Shaping a helical minibinder for a lipoprotein surface

How can a helix cover greasy side chains while also satisfying the polar groups among them? The target, named simply Lipoprotein, poses this problem at a site built largely of strands, where valines and aromatic rings lie beside hydroxyls, asparagines and positive charges. Every structure and binding effect described here is computed rather than measured.

The target sequence is: MTIFARSTALLAMLLALASGLVQAEERPEVAPKVVAFSGEQGVKVWTLRIGARSENQALVQVEGVDHDWDMRIQRMDVEKNADDTRYSTQVDGKKFVVLLVRNGWGELYLPGEAKPMMVGYDNGLSEQGNAQAFLTDYLQAK

The starting binder, 63 residues long, is: SEEERARHRRASRLLRRARAVVEAKGASEPDLRQLFQFEINFAEWGLEPEEVEALARLLKKLQ

Co-folded model of the target and the binder:
Amino acid sequence: MTIFARSTALLAMLLALASGLVQAEERPEVAPKVVAFSGEQGVKVWTLRIGARSENQALVQVEGVDHDWDMRIQRMDVEKNADDTRYSTQVDGKKFVVLLVRNGWGELYLPGEAKPMMVGYDNGLSEQGNAQAFLTDYLQAK
Amino acid sequence: SEEERARHRRASRLLRRARAVVEAKGASEPDLRQLFQFEINFAEWGLEPEEVEALARLLKKLQ
Repeated sequence: MTIFARSTALLAMLLALASGLVQAEERPEVAPKVVAFSGEQGVKVWTLRIGARSENQALVQVEGVDHDWDMRIQRMDVEKNADDTRYSTQVDGKKFVVLLVRNGWGELYLPGEAKPMMVGYDNGLSEQGNAQAFLTDYLQAK
Repeated sequence: SEEERARHRRASRLLRRARAVVEAKGASEPDLRQLFQFEINFAEWGLEPEEVEALARLLKKLQ
């Protein structure tokens, strides 16, 4: 009986366990509901809070724009202020506010675009969203 | 905590009632915007006690 057969089976099991652990450890908790906004000409923005509330993280997807970010799901920092909520990411090493939410409206900013696009909270669209599917799509695209 | 869960249930009920009133009889644009912001906050963070009371006042105004 050769030693290779036992060593191979053990290594394969360790690789399988490591792969499973990495996948499980990267799946944060999510808010129960996606929040959606819609604008003119089919513009949509989808948001989902992820992780512990104190970590101030969300997923954001912009849809229906003529821009490199179309359909991309990105993790962003969330800052809730008295007057607004801001979703930001890094662009060229600098903070860039992507979505500014105030009084049920949103201002969508995209890199390279001088003017924001106006979007509004869309309850019907929000009800069609699926928080776990959105997270899964994000994790699979990473 | 049971207090947080009870607050969550009350906020949910108030939002459903406010939506139903708006669907039945409409609302002013400022009142609709305020309702939408409560819905966003509820979905993303839940409502703080002060926000639940403000939502209850909005519902009374809508009715």

The binder meets the target mainly through its second helix. Each trial makes one or two substitutions in the parent, meaning the best binder so far.

Does R to Y at position 33, in the second helix, make the association less stable? Yes, it is predicted to become much less stable. The arginine rests against target N103 and W105. Tyrosine hydrogen-bonds to W105 but leaves N103, and binder E44 loses its bond to target T47. New contacts elsewhere apparently fail to compensate.

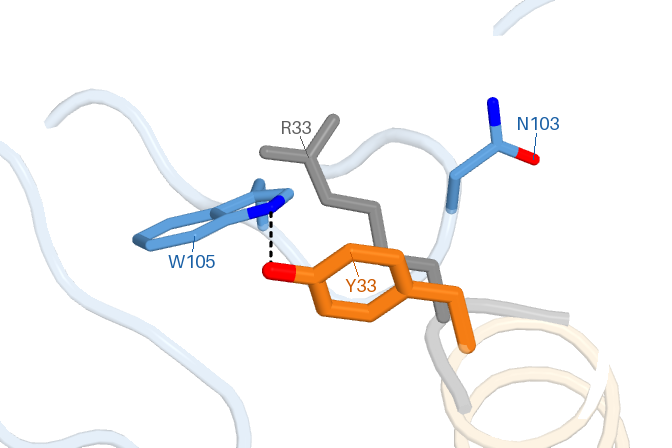
R to Y at position 33 beside target N103 and W105, with the old side chain gray, the new one orange and target residues blue. These views use one predicted model apiece and draw its polar contacts as dashes; the text follows the consensus of the predictions, so the two can differ.

Is W to Q at position 45 likely to hurt the interaction? Yes, the predicted harm is large. At the end of the second helix, tryptophan lies against target R49, R53, V78 and K80. With glutamine, the binder cannot be placed reliably, suggesting that it depends on a broad ring covering the hydrocarbon parts of those side chains.

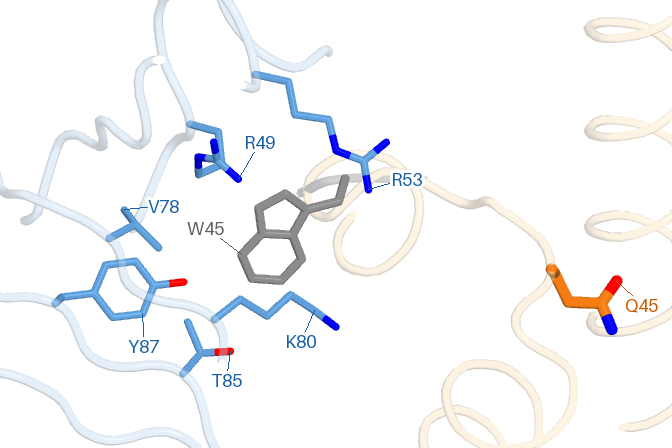
W to Q at position 45, laid onto the parent's pose, near target R49, R53, V78 and K80.

With R to K at position 19, would the binder lose grip? Yes, its modelled grip loosens. Arginine reaches from the first helix to target N123, whereas lysine finds no lasting partner. Positive charge alone seems insufficient here.

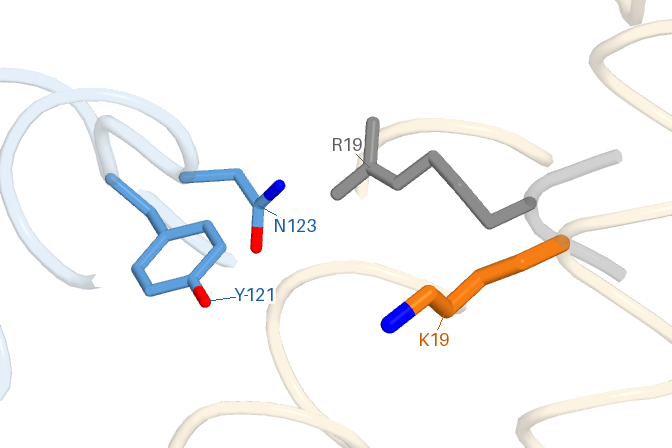
R to K at position 19, near target Y121 and N123.

If we introduce A to Q at position 43, should we expect improvement? No, expect no meaningful change. Both side chains touch target K33 from the second helix, and the longer amide finds nothing new. The parent keeps alanine.

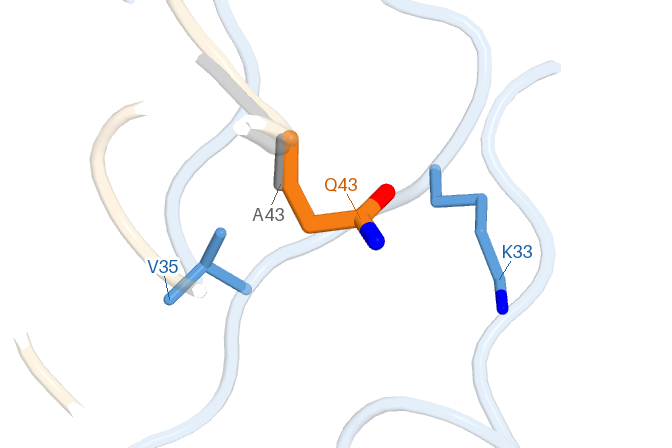
A to Q at position 43, beside target K33 and V35.

Do R to K at position 33 and E to K at position 44 destabilize the association? Yes, predicted stability falls sharply, and no dependable binding arrangement emerges. In the parent, E44 hydrogen-bonds to target T47 and Y87, beside target R49. Lysine cannot accept such bonds and may repel that arginine, though the change at 33 could share the blame.

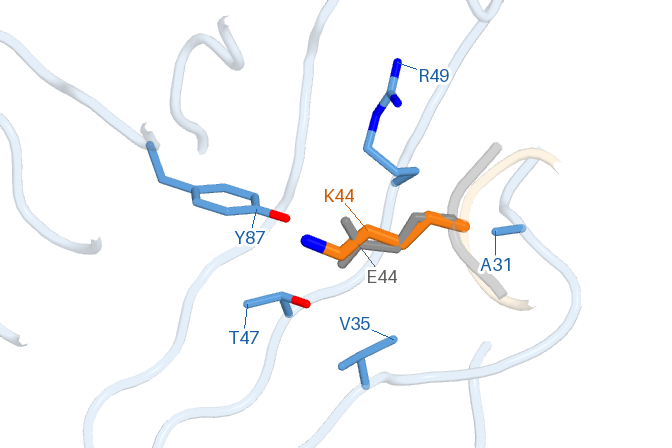
E to K at position 44, laid onto the parent's pose, near target T47, R49 and Y87.

Is R to H at position 19 likely to hurt the interaction? No, it is predicted to help, and this variant becomes the parent. Histidine keeps the contact with target N123 that lysine loses, while binder W45 adds one with target N56. The local contacts do not explain its advantage over arginine.

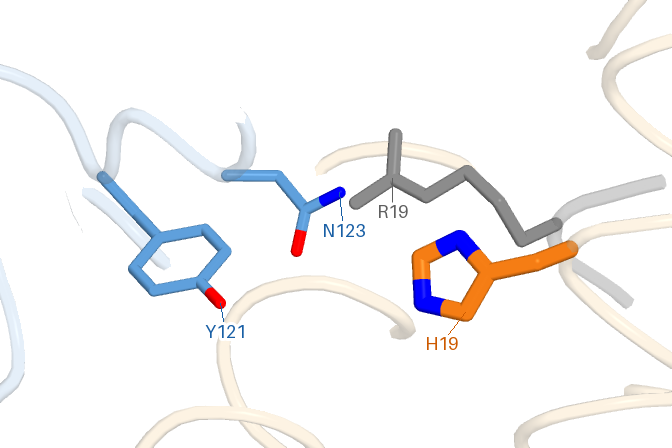
R to H at position 19, near target Y121 and N123.

With R to H at position 33 and F to V at position 36, would the binder lose grip? Yes, its predicted grip loosens greatly. Valine, one helical turn along, still meets target Y121 as phenylalanine does. Histidine retains target N103 but loses target W105 and the hydrogen bond this parent's arginine makes to the backbone of target G104. Shorter reach may matter, but neither substitution is tested alone.

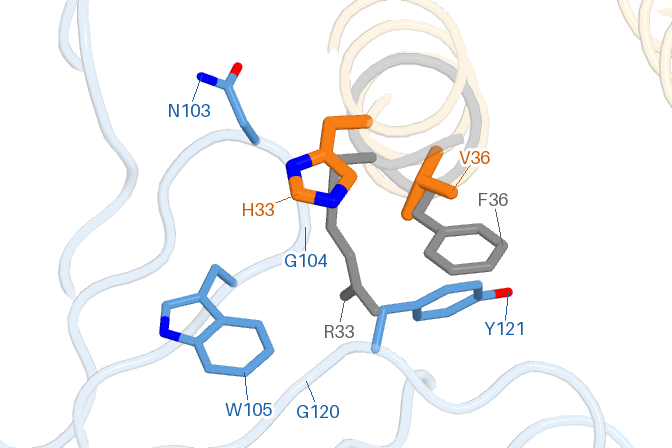
R to H at position 33 and F to V at position 36, near target N103, G104, W105 and Y121.

If we introduce F to R at position 36, should the binder improve? No, expect a steep decline. The ring against target Y121 is gone, and the binder's placement becomes uncertain. A long, charged side chain may be hard to accommodate beside this aromatic surface.

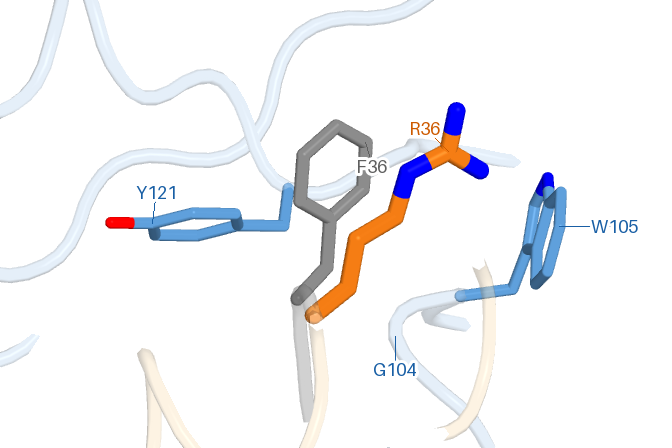
F to R at position 36, near target G104, W105 and Y121.

Does F to G at position 36 make the association less stable? No, it is predicted to become more stable, and glycine is carried forward. It only grazes target Y121, so the ring's contact appears dispensable. Glycine usually destabilizes helices and gains no contact here, but removing bulk may let the helix settle more comfortably.

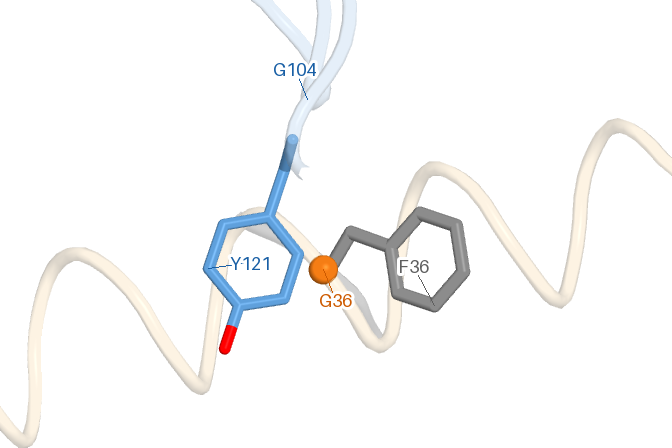
F to G at position 36, beside target G104 and Y121.

Are R to S at position 33 and G to E at position 46 likely to hurt? Yes, predicted binding suffers badly. The glutamate, in the loop after the second helix, forms salt bridges with target R49 and K80. Serine bonds to target W105 but gives up target N103 and G104, while binder E44 loses target V35 and T47. Attractive new charge pairs need not outweigh disrupted contacts.

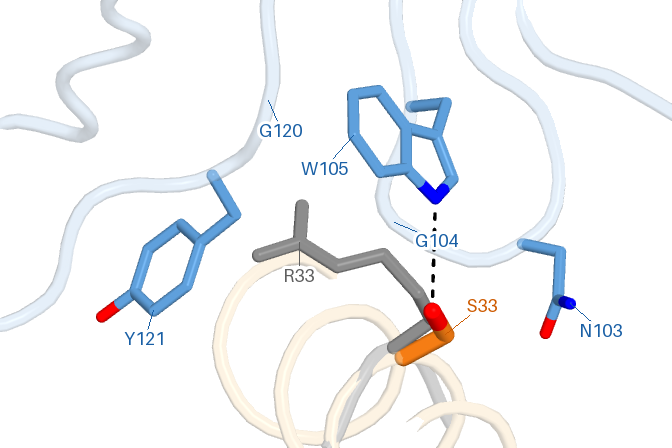
R to S at position 33, near target N103, G104 and W105.

With Q to I at position 37 and E to P at position 44, would the binder lose grip? Yes, its computed grip is far looser. Isoleucine still touches target N103 but lacks glutamine's hydrogen bonds to the target backbone at N103 and G104. Proline forfeits the bonds to target T47 and Y87 and may strain the second helix. Either change could be responsible.

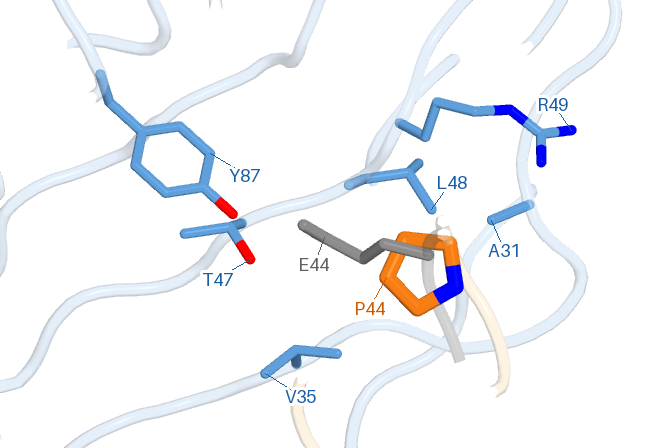
E to P at position 44, near target V35, T47, R49 and Y87.

If we introduce R to E at position 17, should we expect improvement? No, expect about the same result, and the parent stays. Neither residue at this first-helix position makes sustained contact with the target, which probably explains why reversing the charge matters so little.

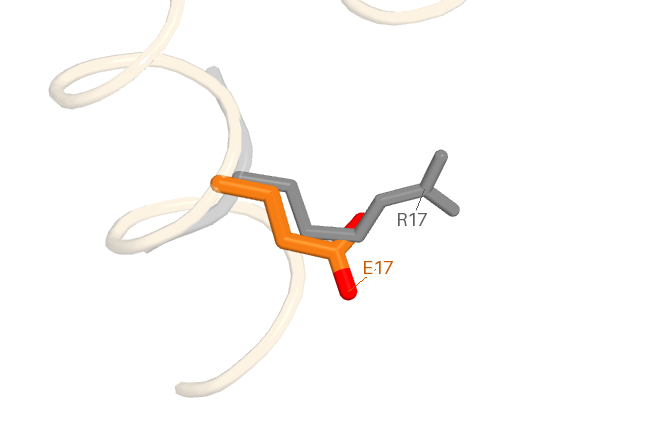
R to E at position 17, with no target residue close enough to draw.

Does G to T at position 46 make the association less stable? Yes, much less so in the prediction. Glycine only brushes target R53, and threonine holds no contact, yet neighboring binder W45 loses target V78 and its backbone bond to R53. Glycine may permit a loop shape that seats the tryptophan.

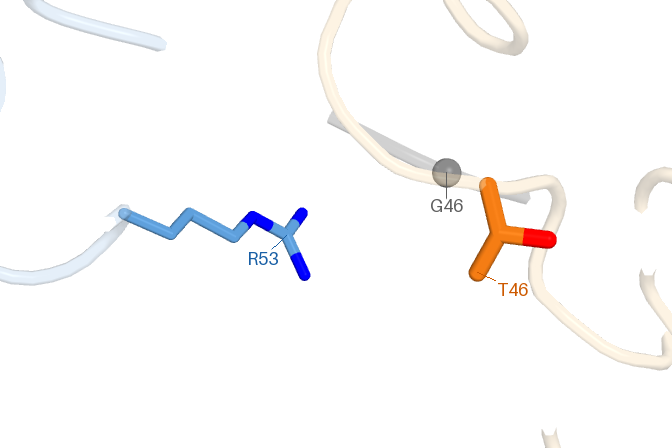
G to T at position 46, near target R53.

Is E to L at position 29 likely to hurt the interaction? Yes, it is expected to hurt a great deal. Both residues merely skim target W105 from early in the second helix. Binder R33 loses its bond to target G104, and binder W45 no longer rests on target R53, so the damage may be indirect, though its cause is unclear.

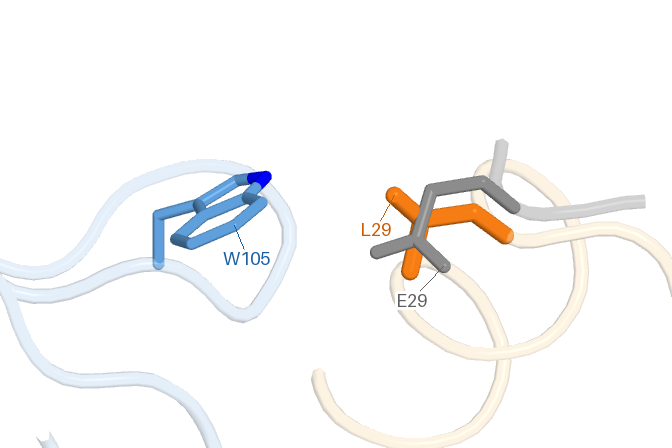
E to L at position 29, near target W105.

With G to Q at position 36 and F to L at position 38, would the binder lose grip? Yes, its predicted grip loosens. Glutamine restores packing against target Y121, while neither residue at 38 engages the target steadily. Binder H19 leaves target N123, and binder R33 loses its bond to target G104. Crowding at 36 would fit, but the leucine may also contribute.

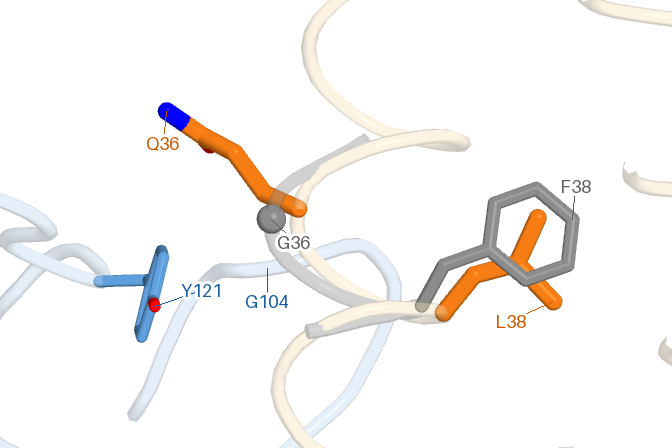
G to Q at position 36 and F to L at position 38, with target G104 and Y121.

If we introduce R to E at position 33 and I to L at position 40, should the binder improve? No, expect a large decline, with no trustworthy placement on the target. The parent's I40 nestles among target V35, F37 and Y121. Leucine's different branching may fit that hydrophobic patch poorly, but the charge reversal at 33 could also account for the result.

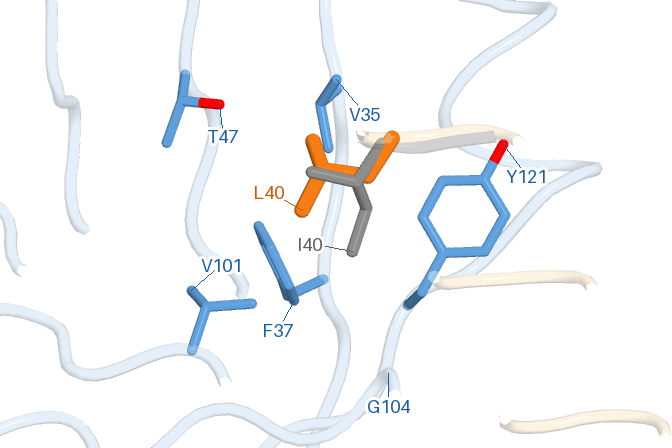
I to L at position 40, laid onto the parent's pose, among target V35, F37 and Y121.

Do E to F at position 39 and W to L at position 45 destabilize the association? Yes, computed stability drops steeply, and the binding arrangement is unresolved. The parent's E39 lies against target Y121, while its W45 spans target R49, R53, N56, V78 and K80. Leucine may be too small for that role, echoing glutamine at 45, though its effect is not isolated.

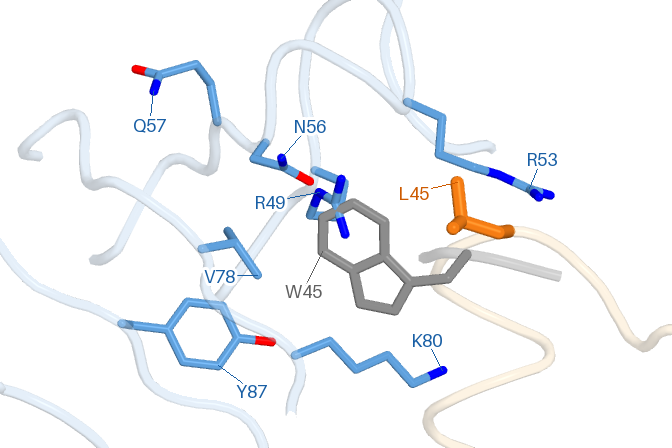
W to L at position 45, near target R49, R53, N56, V78 and K80.

Is Q to H at position 37 likely to hurt the interaction? Yes, it is predicted to weaken it. Histidine stays against target N103 but loses the bonds to the target backbone at N103 and G104. Its rigid ring probably cannot place polar atoms where glutamine's amide does.

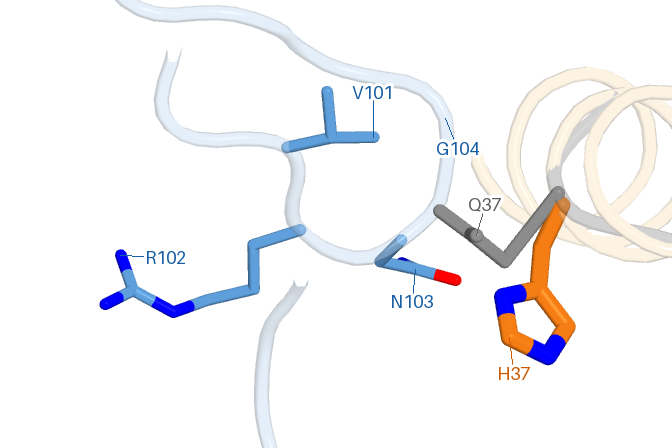
Q to H at position 37, beside target N103 and G104.

With R to E at position 5 and H to R at position 19, would the binder lose grip? No, its predicted grip tightens, and both substitutions are kept. Position 5, in the first helix, has no lasting target contact either way. Arginine at 19 meets target N123 as histidine does, and binder R33 gains packing against target G104. Less positive charge might suit this basic site, but the pair's effects cannot be separated.

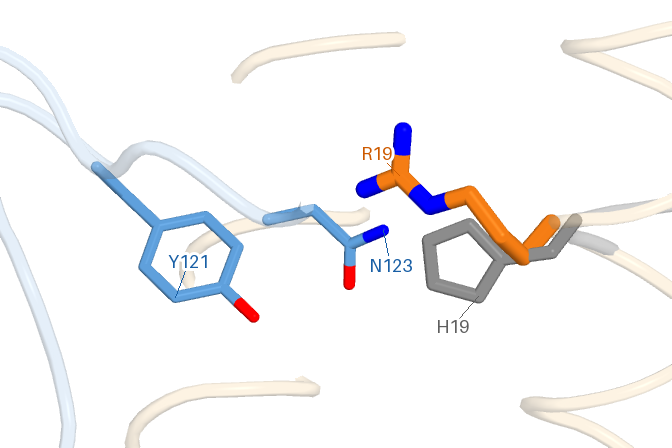
H to R at position 19, near target Y121 and N123.

This last variant is the best overall, with far better predicted binding than the start. Because position 19 returns to arginine, it differs only by R to E at position 5 and F to G at position 36.

Its sequence is: SEEEEARHRRASRLLRRARAVVEAKGASEPDLRQLGQFEINFAEWGLEPEEVEALARLLKKLQ

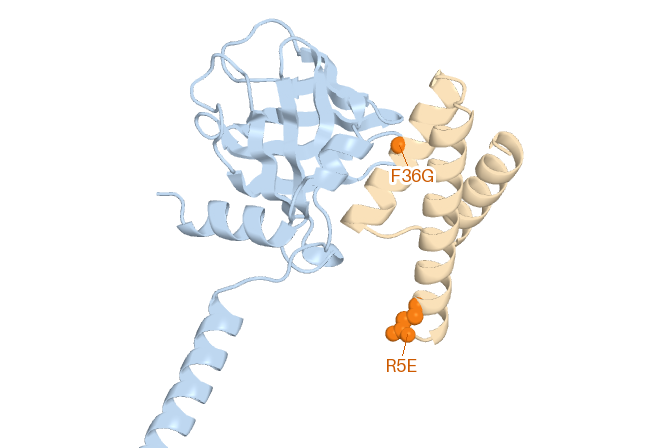
The final complex, with the target pale blue, the binder pale orange and side chains that differ from the start as orange spheres.

What does this target want from a binder? The predictions favor a helix that combines hydrophobic packing with well-placed hydrogen bonds. Binder I40 covers target V35, F37 and Y121, and the broad ring of binder W45 lies among target R49, R53, V78 and K80. Arginine at 33 and glutamine at 37 bond to the target backbone around G104, while glutamate at 44 accepts bonds from target T47 and Y87.

Around that core, the predictions favor glycine at 36 and 46, glutamate at 29, and arginine or histidine at 19 to reach target N123. They argue against shrinking the tryptophan, putting a long charged side chain at 36, or trading the established hydrogen bonds for new contacts, however attractive those look alone.